# Fitting a nanobody to a charged strand surface on Hfq

How does a binder grip a surface where lysines and glutamates crowd around a few hydrophobic side chains? Charged groups that lose their water need new partners, while nonpolar patches need a close fit. This is the problem posed by a site of strands and loops on the RNA chaperone Hfq from Bacillus. Every structure here is a model, and designs are judged by computed interface quality, not by measured affinity.

Target sequence: MATAERQAKQSEVKKKPSQHRVQNTYLQRHVGHTLVCLLNSKTKVKGKLLEYDTYTLLLETPEGEEFLVFKHHIELIKKIKAE

Starting nanobody: EVQLVESGGGLVQAGDSLRLSCTASGRSVRGIAVAWFRQAPGKEREFVSVINLLIDLTDYADSVRGRFSISADSAKNTVYLQMNSLKPEDTAVYYCAVMAGRPFAITDDEERYAHWGQGTQVTVSS

Predicted complex (target, then binder):
Amino acid sequence: MATAERQAKQSEVKKKPSQHRVQNTYLQRHVGHTLVCLLNSKTKVKGKLLEYDTYTLLLETPEGEEFLVFKHHIELIKKIKAE
Amino acid sequence: EVQLVESGGGLVQAGDSLRLSCTASGRSVRGIAVAWFRQAPGKEREFVSVINLLIDLTDYADSVRGRFSISADSAKNTVYLQMNSLKPEDTAVYYCAVMAGRPFAITDDEERYAHWGQGTQVTVSS
Repeated sequence: MATAERQAKQSEVKKKPSQHRVQNTYLQRHVGHTLVCLLNSKTKVKGKLLEYDTYTLLLETPEGEEFLVFKHHIELIKKIKAE
Repeated sequence: EVQLVESGGGLVQAGDSLRLSCTASGRSVRGIAVAWFRQAPGKEREFVSVINLLIDLTDYADSVRGRFSISADSAKNTVYLQMNSLKPEDTAVYYCAVMAGRPFAITDDEERYAHWGQGTQVTVSS
């Protein structure tokens, strides 16, 4: 008998079209580029996008220090020209 | 534990330039957001500019964008505010402040700033 958990995993494996398609396309296009993220707290953070997953972005400072940003705290993302 | 000392204020005429300094002790300015706020008589304190060297990010209030420039000298543990094309409405006490707790961020929200200098007066006559 399939549980709700197994049905959720099966749905993920079946590759639902367009779930988060805009978000994933944007982030994939900008891996290696510098982003500024406006957070719900009126705070801005900035870093080069190294990778991302369902819940997070991994950003890097100019000196190589890495930090995570959790997507549910982000209102806006903007790509900027690295200086 | 962090102490901030502003300097460089004074009386100038409209159109003049002035450079403010904010020197920190007890912590490096490189690892934190350092901002300038100002308060004119009878008005609320308002954001002017912020810098975070660790993430190489600056921001400005719209009223000063293009006229003011924020910078830092990590060796002197000092943040500067270069104020050009000064106007009478720039008259205020200018404060520097450091952001609490977030090394990778900036904000214009004064409630996120934990340590404040005592202020330096800038007066711009017409």

Residues are numbered sequentially along each chain, without an antibody numbering scheme. Each design adds mutations to the best design so far, initially this nanobody, and is compared with it.

## CDR2 and the flanks of the site

The first design, L54S/L57Q, is predicted to bind more weakly. In the starting complex, CDR2's Leu57 rests against target Lys44 and Lys46, while Leu54 only grazes the stretch from target Thr61 to Glu65. Lysine has a long hydrocarbon stem that leucine can cover, so polar replacements may give up useful burial. The variant cannot be placed reliably, however, and neither mutation can be blamed alone.

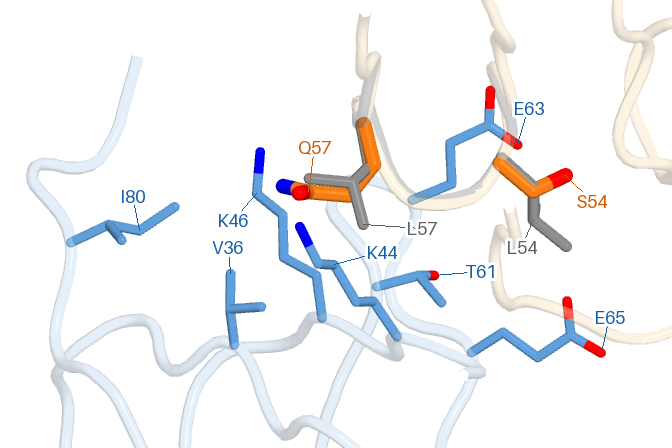
L54S/L57Q, laid onto the earlier pose near target Lys44, Lys46 and Glu63, with old side chains gray, new ones orange and target residues blue. Dashes in these pictures mark polar contacts in a single prediction; the discussion ignores those that don't recur across predictions.

L54D/F104L also gives weaker predicted binding. CDR3's Phe104 lies across target Thr61, Glu65 and Phe67. Leucine removes that ring, and Asp54 could bring negative charge near target Glu63 and Glu65. Either might hurt, but the model offers no dependable arrangement to inspect.

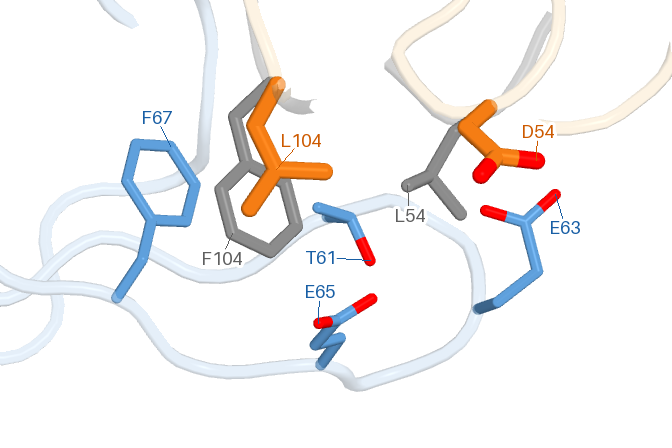
L54D/F104L beside target Thr61, Glu63, Glu65 and Phe67.

R112K leaves predicted binding about the same and is not kept. This CDR3 arginine only brushes target Ser41 and Thr43, and lysine keeps the charge and a faint touch on Ser41.

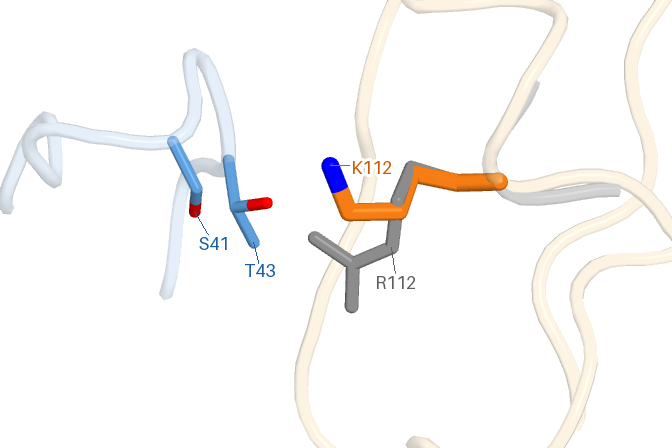
R112K near target Ser41 and Thr43.

With L57I, the nanobody is predicted to bind more weakly. Isoleucine is as hydrophobic as leucine but branches closer to the backbone, which may spoil the fit against target Lys44 and Lys46. That remains an inference, since the variant's placement is uncertain.

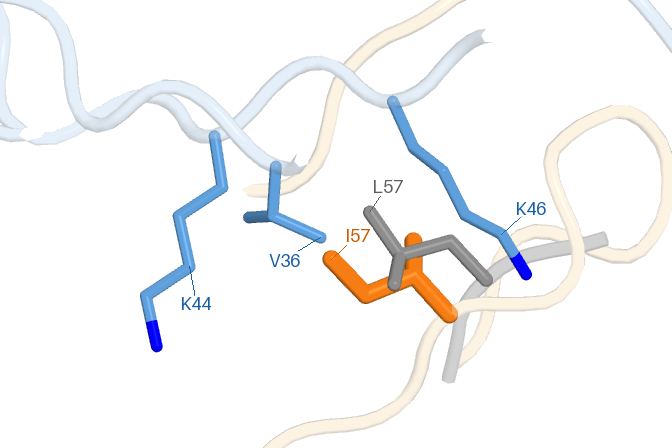
L57I beside target Val36, Lys44 and Lys46.

Weaker binding is also predicted for L54P/I106V, again without a trustworthy model of the complex. CDR3's Ile106 forms a backbone hydrogen bond with target Lys44, which valine could in principle keep. Proline restricts the backbone and might distort CDR2, but this pair does not separate the effects.

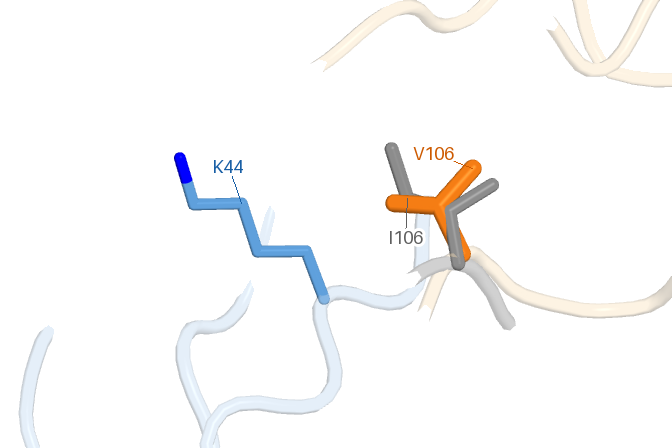
I106V, from L54P/I106V, beside target Lys44.

## CDR3 along the target strand

F104Y/D108Q is predicted to bind more tightly and becomes the best design so far. Tyr104 keeps the ring contacts with target Thr61, Glu65 and Phe67 and adds a hydrogen bond to Glu65. Where Asp108 hardly reached target Lys42, Gln108 lies against it and pairs with its backbone. The binder's Thr107 also gains a hydrogen bond and close contact with target Thr43. The gain belongs to the two mutations together.

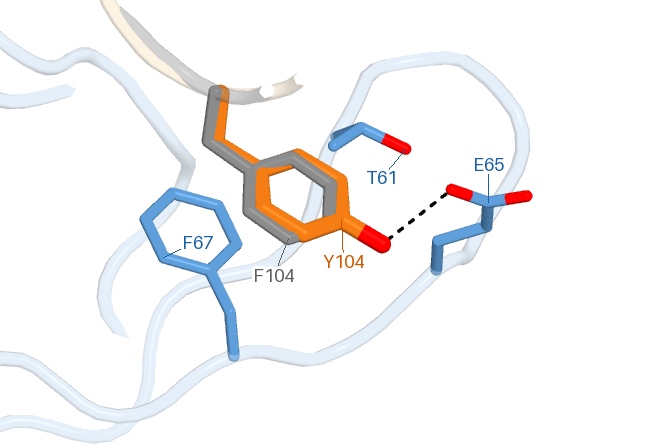
F104Y, from F104Y/D108Q, with target Thr61, Glu65 and Phe67.

On this background, I106V alone tightens predicted binding and is carried forward. Valine retains the backbone hydrogen bond to target Lys44, though it loses the packing that isoleucine has there. Elsewhere, the binder's Asp56 no longer sits close to the like-charged target Glu83. Relieving that repulsion may help, but the local contacts do not explain the gain. The result does suggest that proline was the trouble in L54P/I106V, although the background differs.

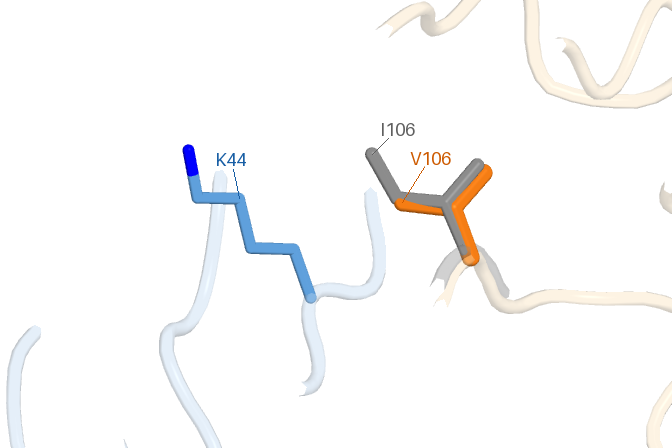
I106V beside target Lys44.

Next comes A105I/Q108S, predicted to bind more tightly still, and both mutations are kept. Ala105 scarcely reaches the strand, whereas Ile105 settles against target Thr43 and Val45, plausibly burying more nonpolar surface. Ser108 gives up packing against target Lys42 but holds the backbone bond. The binder's Arg102 gains a salt bridge to target Glu65, its Asp59 and Val106 close against Lys44, and its Ile55 leaves Lys46. Neither mutation is tested alone.

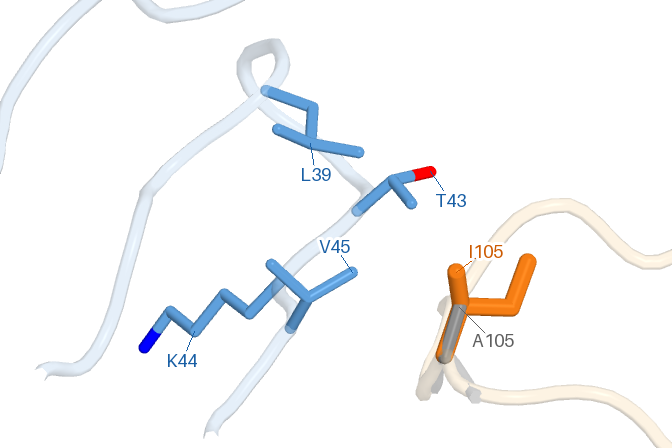
A105I, from A105I/Q108S, among target Leu39, Thr43, Lys44 and Val45.

## CDR1 and the loop contacts

V34P makes no appreciable difference to predicted binding and is set aside. Neither valine nor proline at this CDR1 position contacts the target consistently, and a new contact between the binder's Ile55 and target Val45 brings no evident benefit.

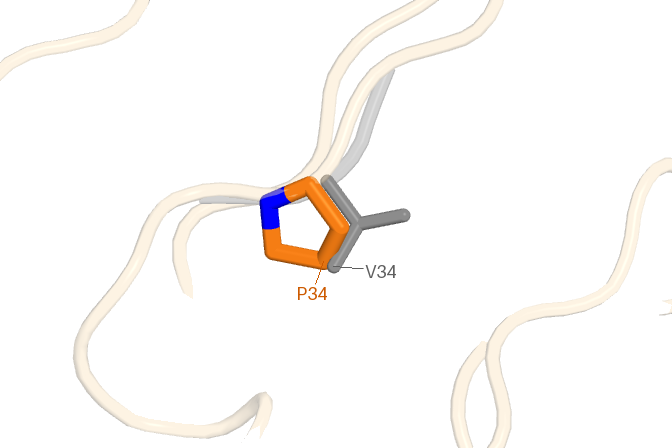
V34P, with no target residue close enough to be drawn.

R30H/T107N is predicted to bind much more weakly. CDR1's Arg30 forms a salt bridge with target Glu63, which the mostly neutral histidine reduces to a hydrogen bond. Asn107 still hydrogen-bonds to target Thr43, but lacks threonine's packing there and its bond to the backbone of Lys42. The salt bridge from the binder's Arg102 to target Glu65 also disappears, and Ile55 reaching target Val45 does not compensate.

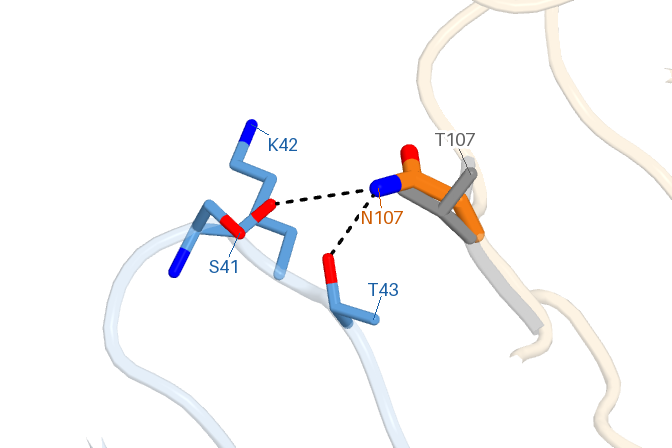
T107N, from R30H/T107N, beside target Ser41, Lys42 and Thr43.

For R30K, predicted binding is essentially unchanged, so arginine stays. Lysine makes only glancing contact with target Glu63, suggesting that the salt bridge is dispensable. This points toward Asn107 as the culprit in the previous design, although histidine, unlike lysine, also gives up most of the positive charge.

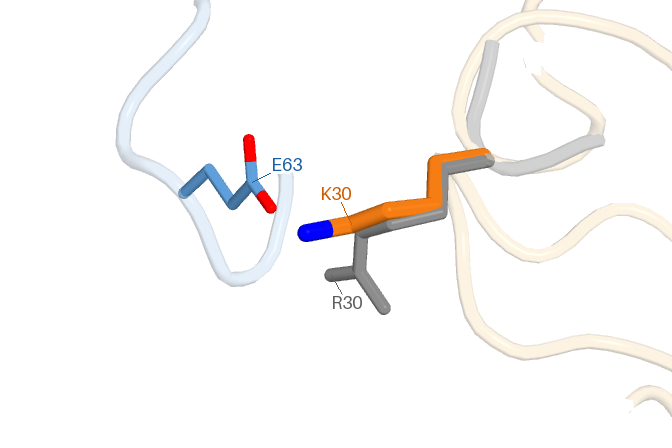
R30K near target Glu63.

S108L weakens predicted binding. Leucine keeps the backbone bond to target Lys42 and adds side-chain contact with it. However, the binder's Asp59 and Val106 lose their packing against target Lys44, and Arg102 loses its bridge to Glu65. These same contacts appeared when serine replaced glutamine, so a small residue at 108 may let the loop seat better.

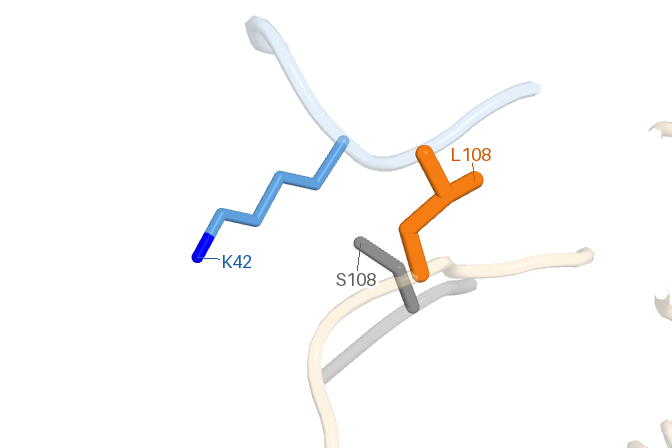
S108L beside target Lys42.

## The patch around target Phe67

Y104N is predicted to bind far more weakly. Asparagine still touches target Phe67 but loses the contact with Thr61 and the hydrogen bond to Glu65. A short amide apparently cannot span the surface that the ring covers.

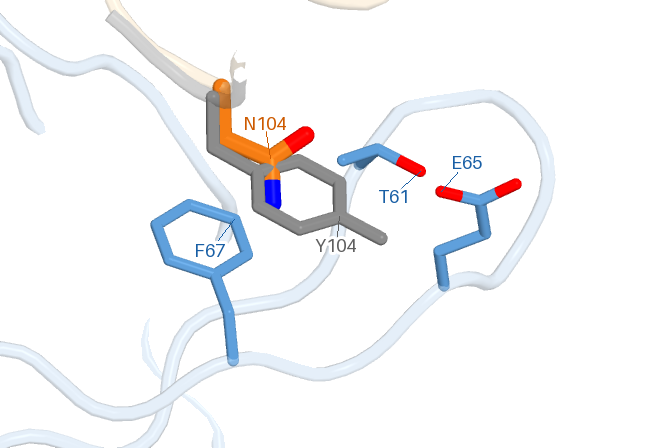
Y104N with target Thr61, Glu65 and Phe67.

Predicted binding also falls sharply with R102K/Y104W. Lys102 has no persistent contact in place of arginine's salt bridge to target Glu65. Trp104 lies against target Glu65 and Phe67, but misses Thr61 and makes no hydrogen bond to Glu65. The larger ring may fit poorly, though the lost bridge could also be responsible.

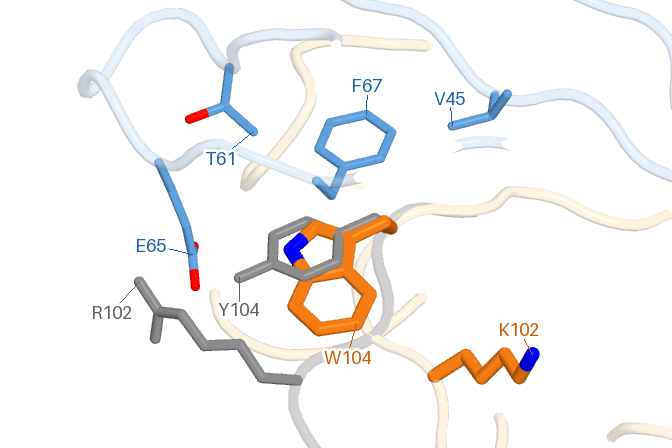
R102K/Y104W near target Val45, Thr61, Glu65 and Phe67.

V29I/Y104F is predicted to bind about as tightly as the best design so far and is not adopted. CDR1 position 29 stays clear of the target with either side chain. Phe104 covers target Thr61, Glu65 and Phe67 without the hydrogen bond, suggesting that the ring matters more than tyrosine's hydroxyl.

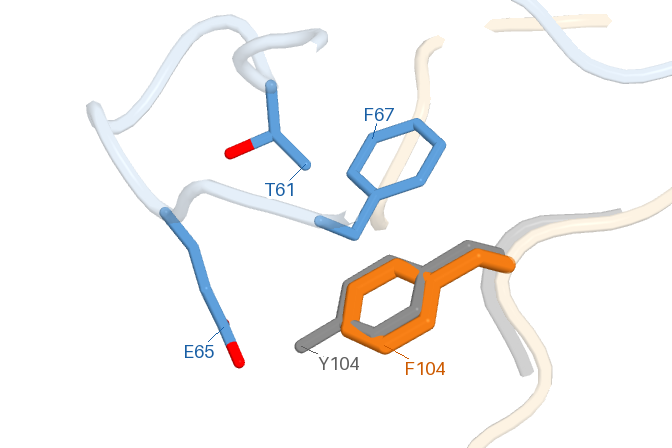
Y104F, from V29I/Y104F, with target Thr61, Glu65 and Phe67.

## The surface around target Lys44 and Lys46

L57F/V106R leads to much weaker predicted binding. In the best design so far, Leu57 spans target Lys44, Val45 and Lys46, and Val106 sits against Lys44. Phenylalanine may crowd this surface, and arginine would put positive charge beside a lysine. Both explanations are tentative, because the variant finds no reliable position on the target.

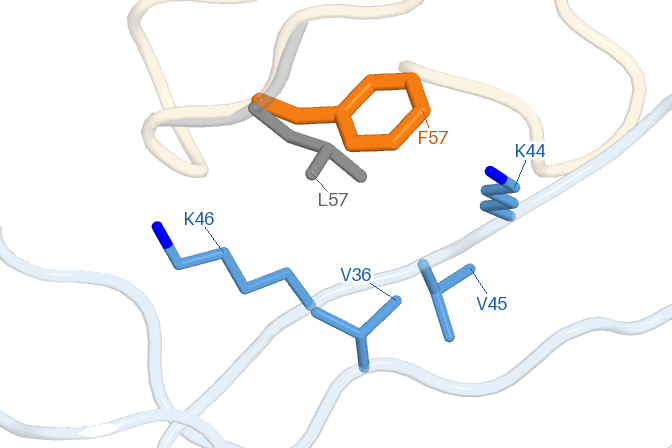
L57F, from L57F/V106R, laid onto the earlier pose near target Val36, Lys44, Val45 and Lys46.

With R30K/L57I, the nanobody is predicted to bind far more weakly. Lys30 makes no lasting contact with target Glu63, and Ile57 retains target Lys46 but loses Lys44 and Val45. Since R30K alone is neutral and L57I also hurts the starting design, isoleucine's shape is the likelier cause.

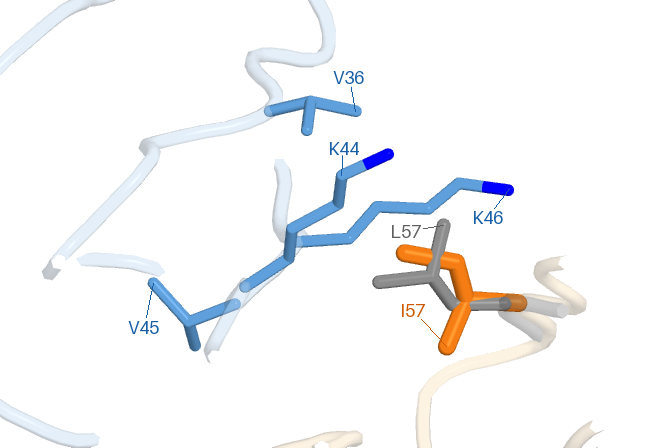
L57I, from R30K/L57I, beside target Val36, Lys44, Val45 and Lys46.

## The whole interface

The best design overall carries F104Y/A105I/I106V/D108S, all in CDR3. It is predicted to bind much more tightly than the starting nanobody, with moderate confidence in the modelled interface.

Final nanobody: EVQLVESGGGLVQAGDSLRLSCTASGRSVRGIAVAWFRQAPGKEREFVSVINLLIDLTDYADSVRGRFSISADSAKNTVYLQMNSLKPEDTAVYYCAVMAGRPYIVTSDEERYAHWGQGTQVTVSS

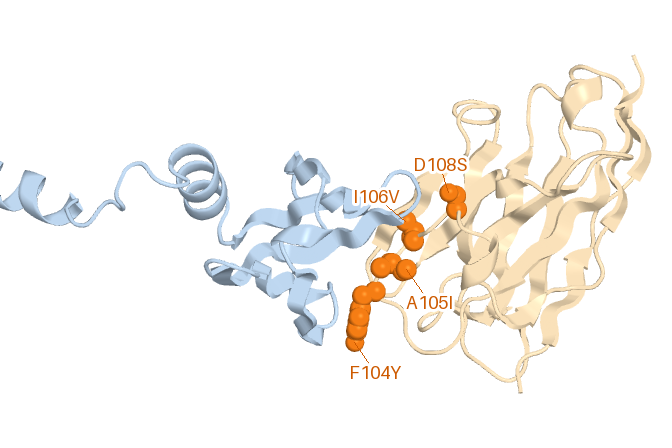
The final complex, with the target pale blue, the binder pale orange and side chains that differ from the start as orange spheres.

The predictions favor a CDR3 that follows target residues 42 to 45 closely, with backbone hydrogen bonds from binder positions 106 and 108. The preferred side chains are a hydrophobic isoleucine at 105 against target Thr43 and Val45, a compact valine at 106, threonine at 107 for both hydrogen bonding and packing, and a small serine at 108. Position 104 calls for tyrosine or phenylalanine over target Thr61 and Phe67.

In CDR2, leucine at 57 best suits the surface of target Lys44, Val45 and Lys46. Complementary charges surround these contacts: the binder's Asp56 and Asp59 meet target Lys46 and Lys44, and its Arg102 meets Glu65. The bridge from the binder's Arg30 to target Glu63 appears less important.

The models argue against isoleucine at 57, asparagine at 104 and leucine at 108. Serine, aspartate or proline at 54, glutamine or phenylalanine at 57, lysine at 102, leucine or tryptophan at 104, arginine at 106, histidine at 30 and asparagine at 107 also warrant caution, though each fares poorly only in combination with another mutation.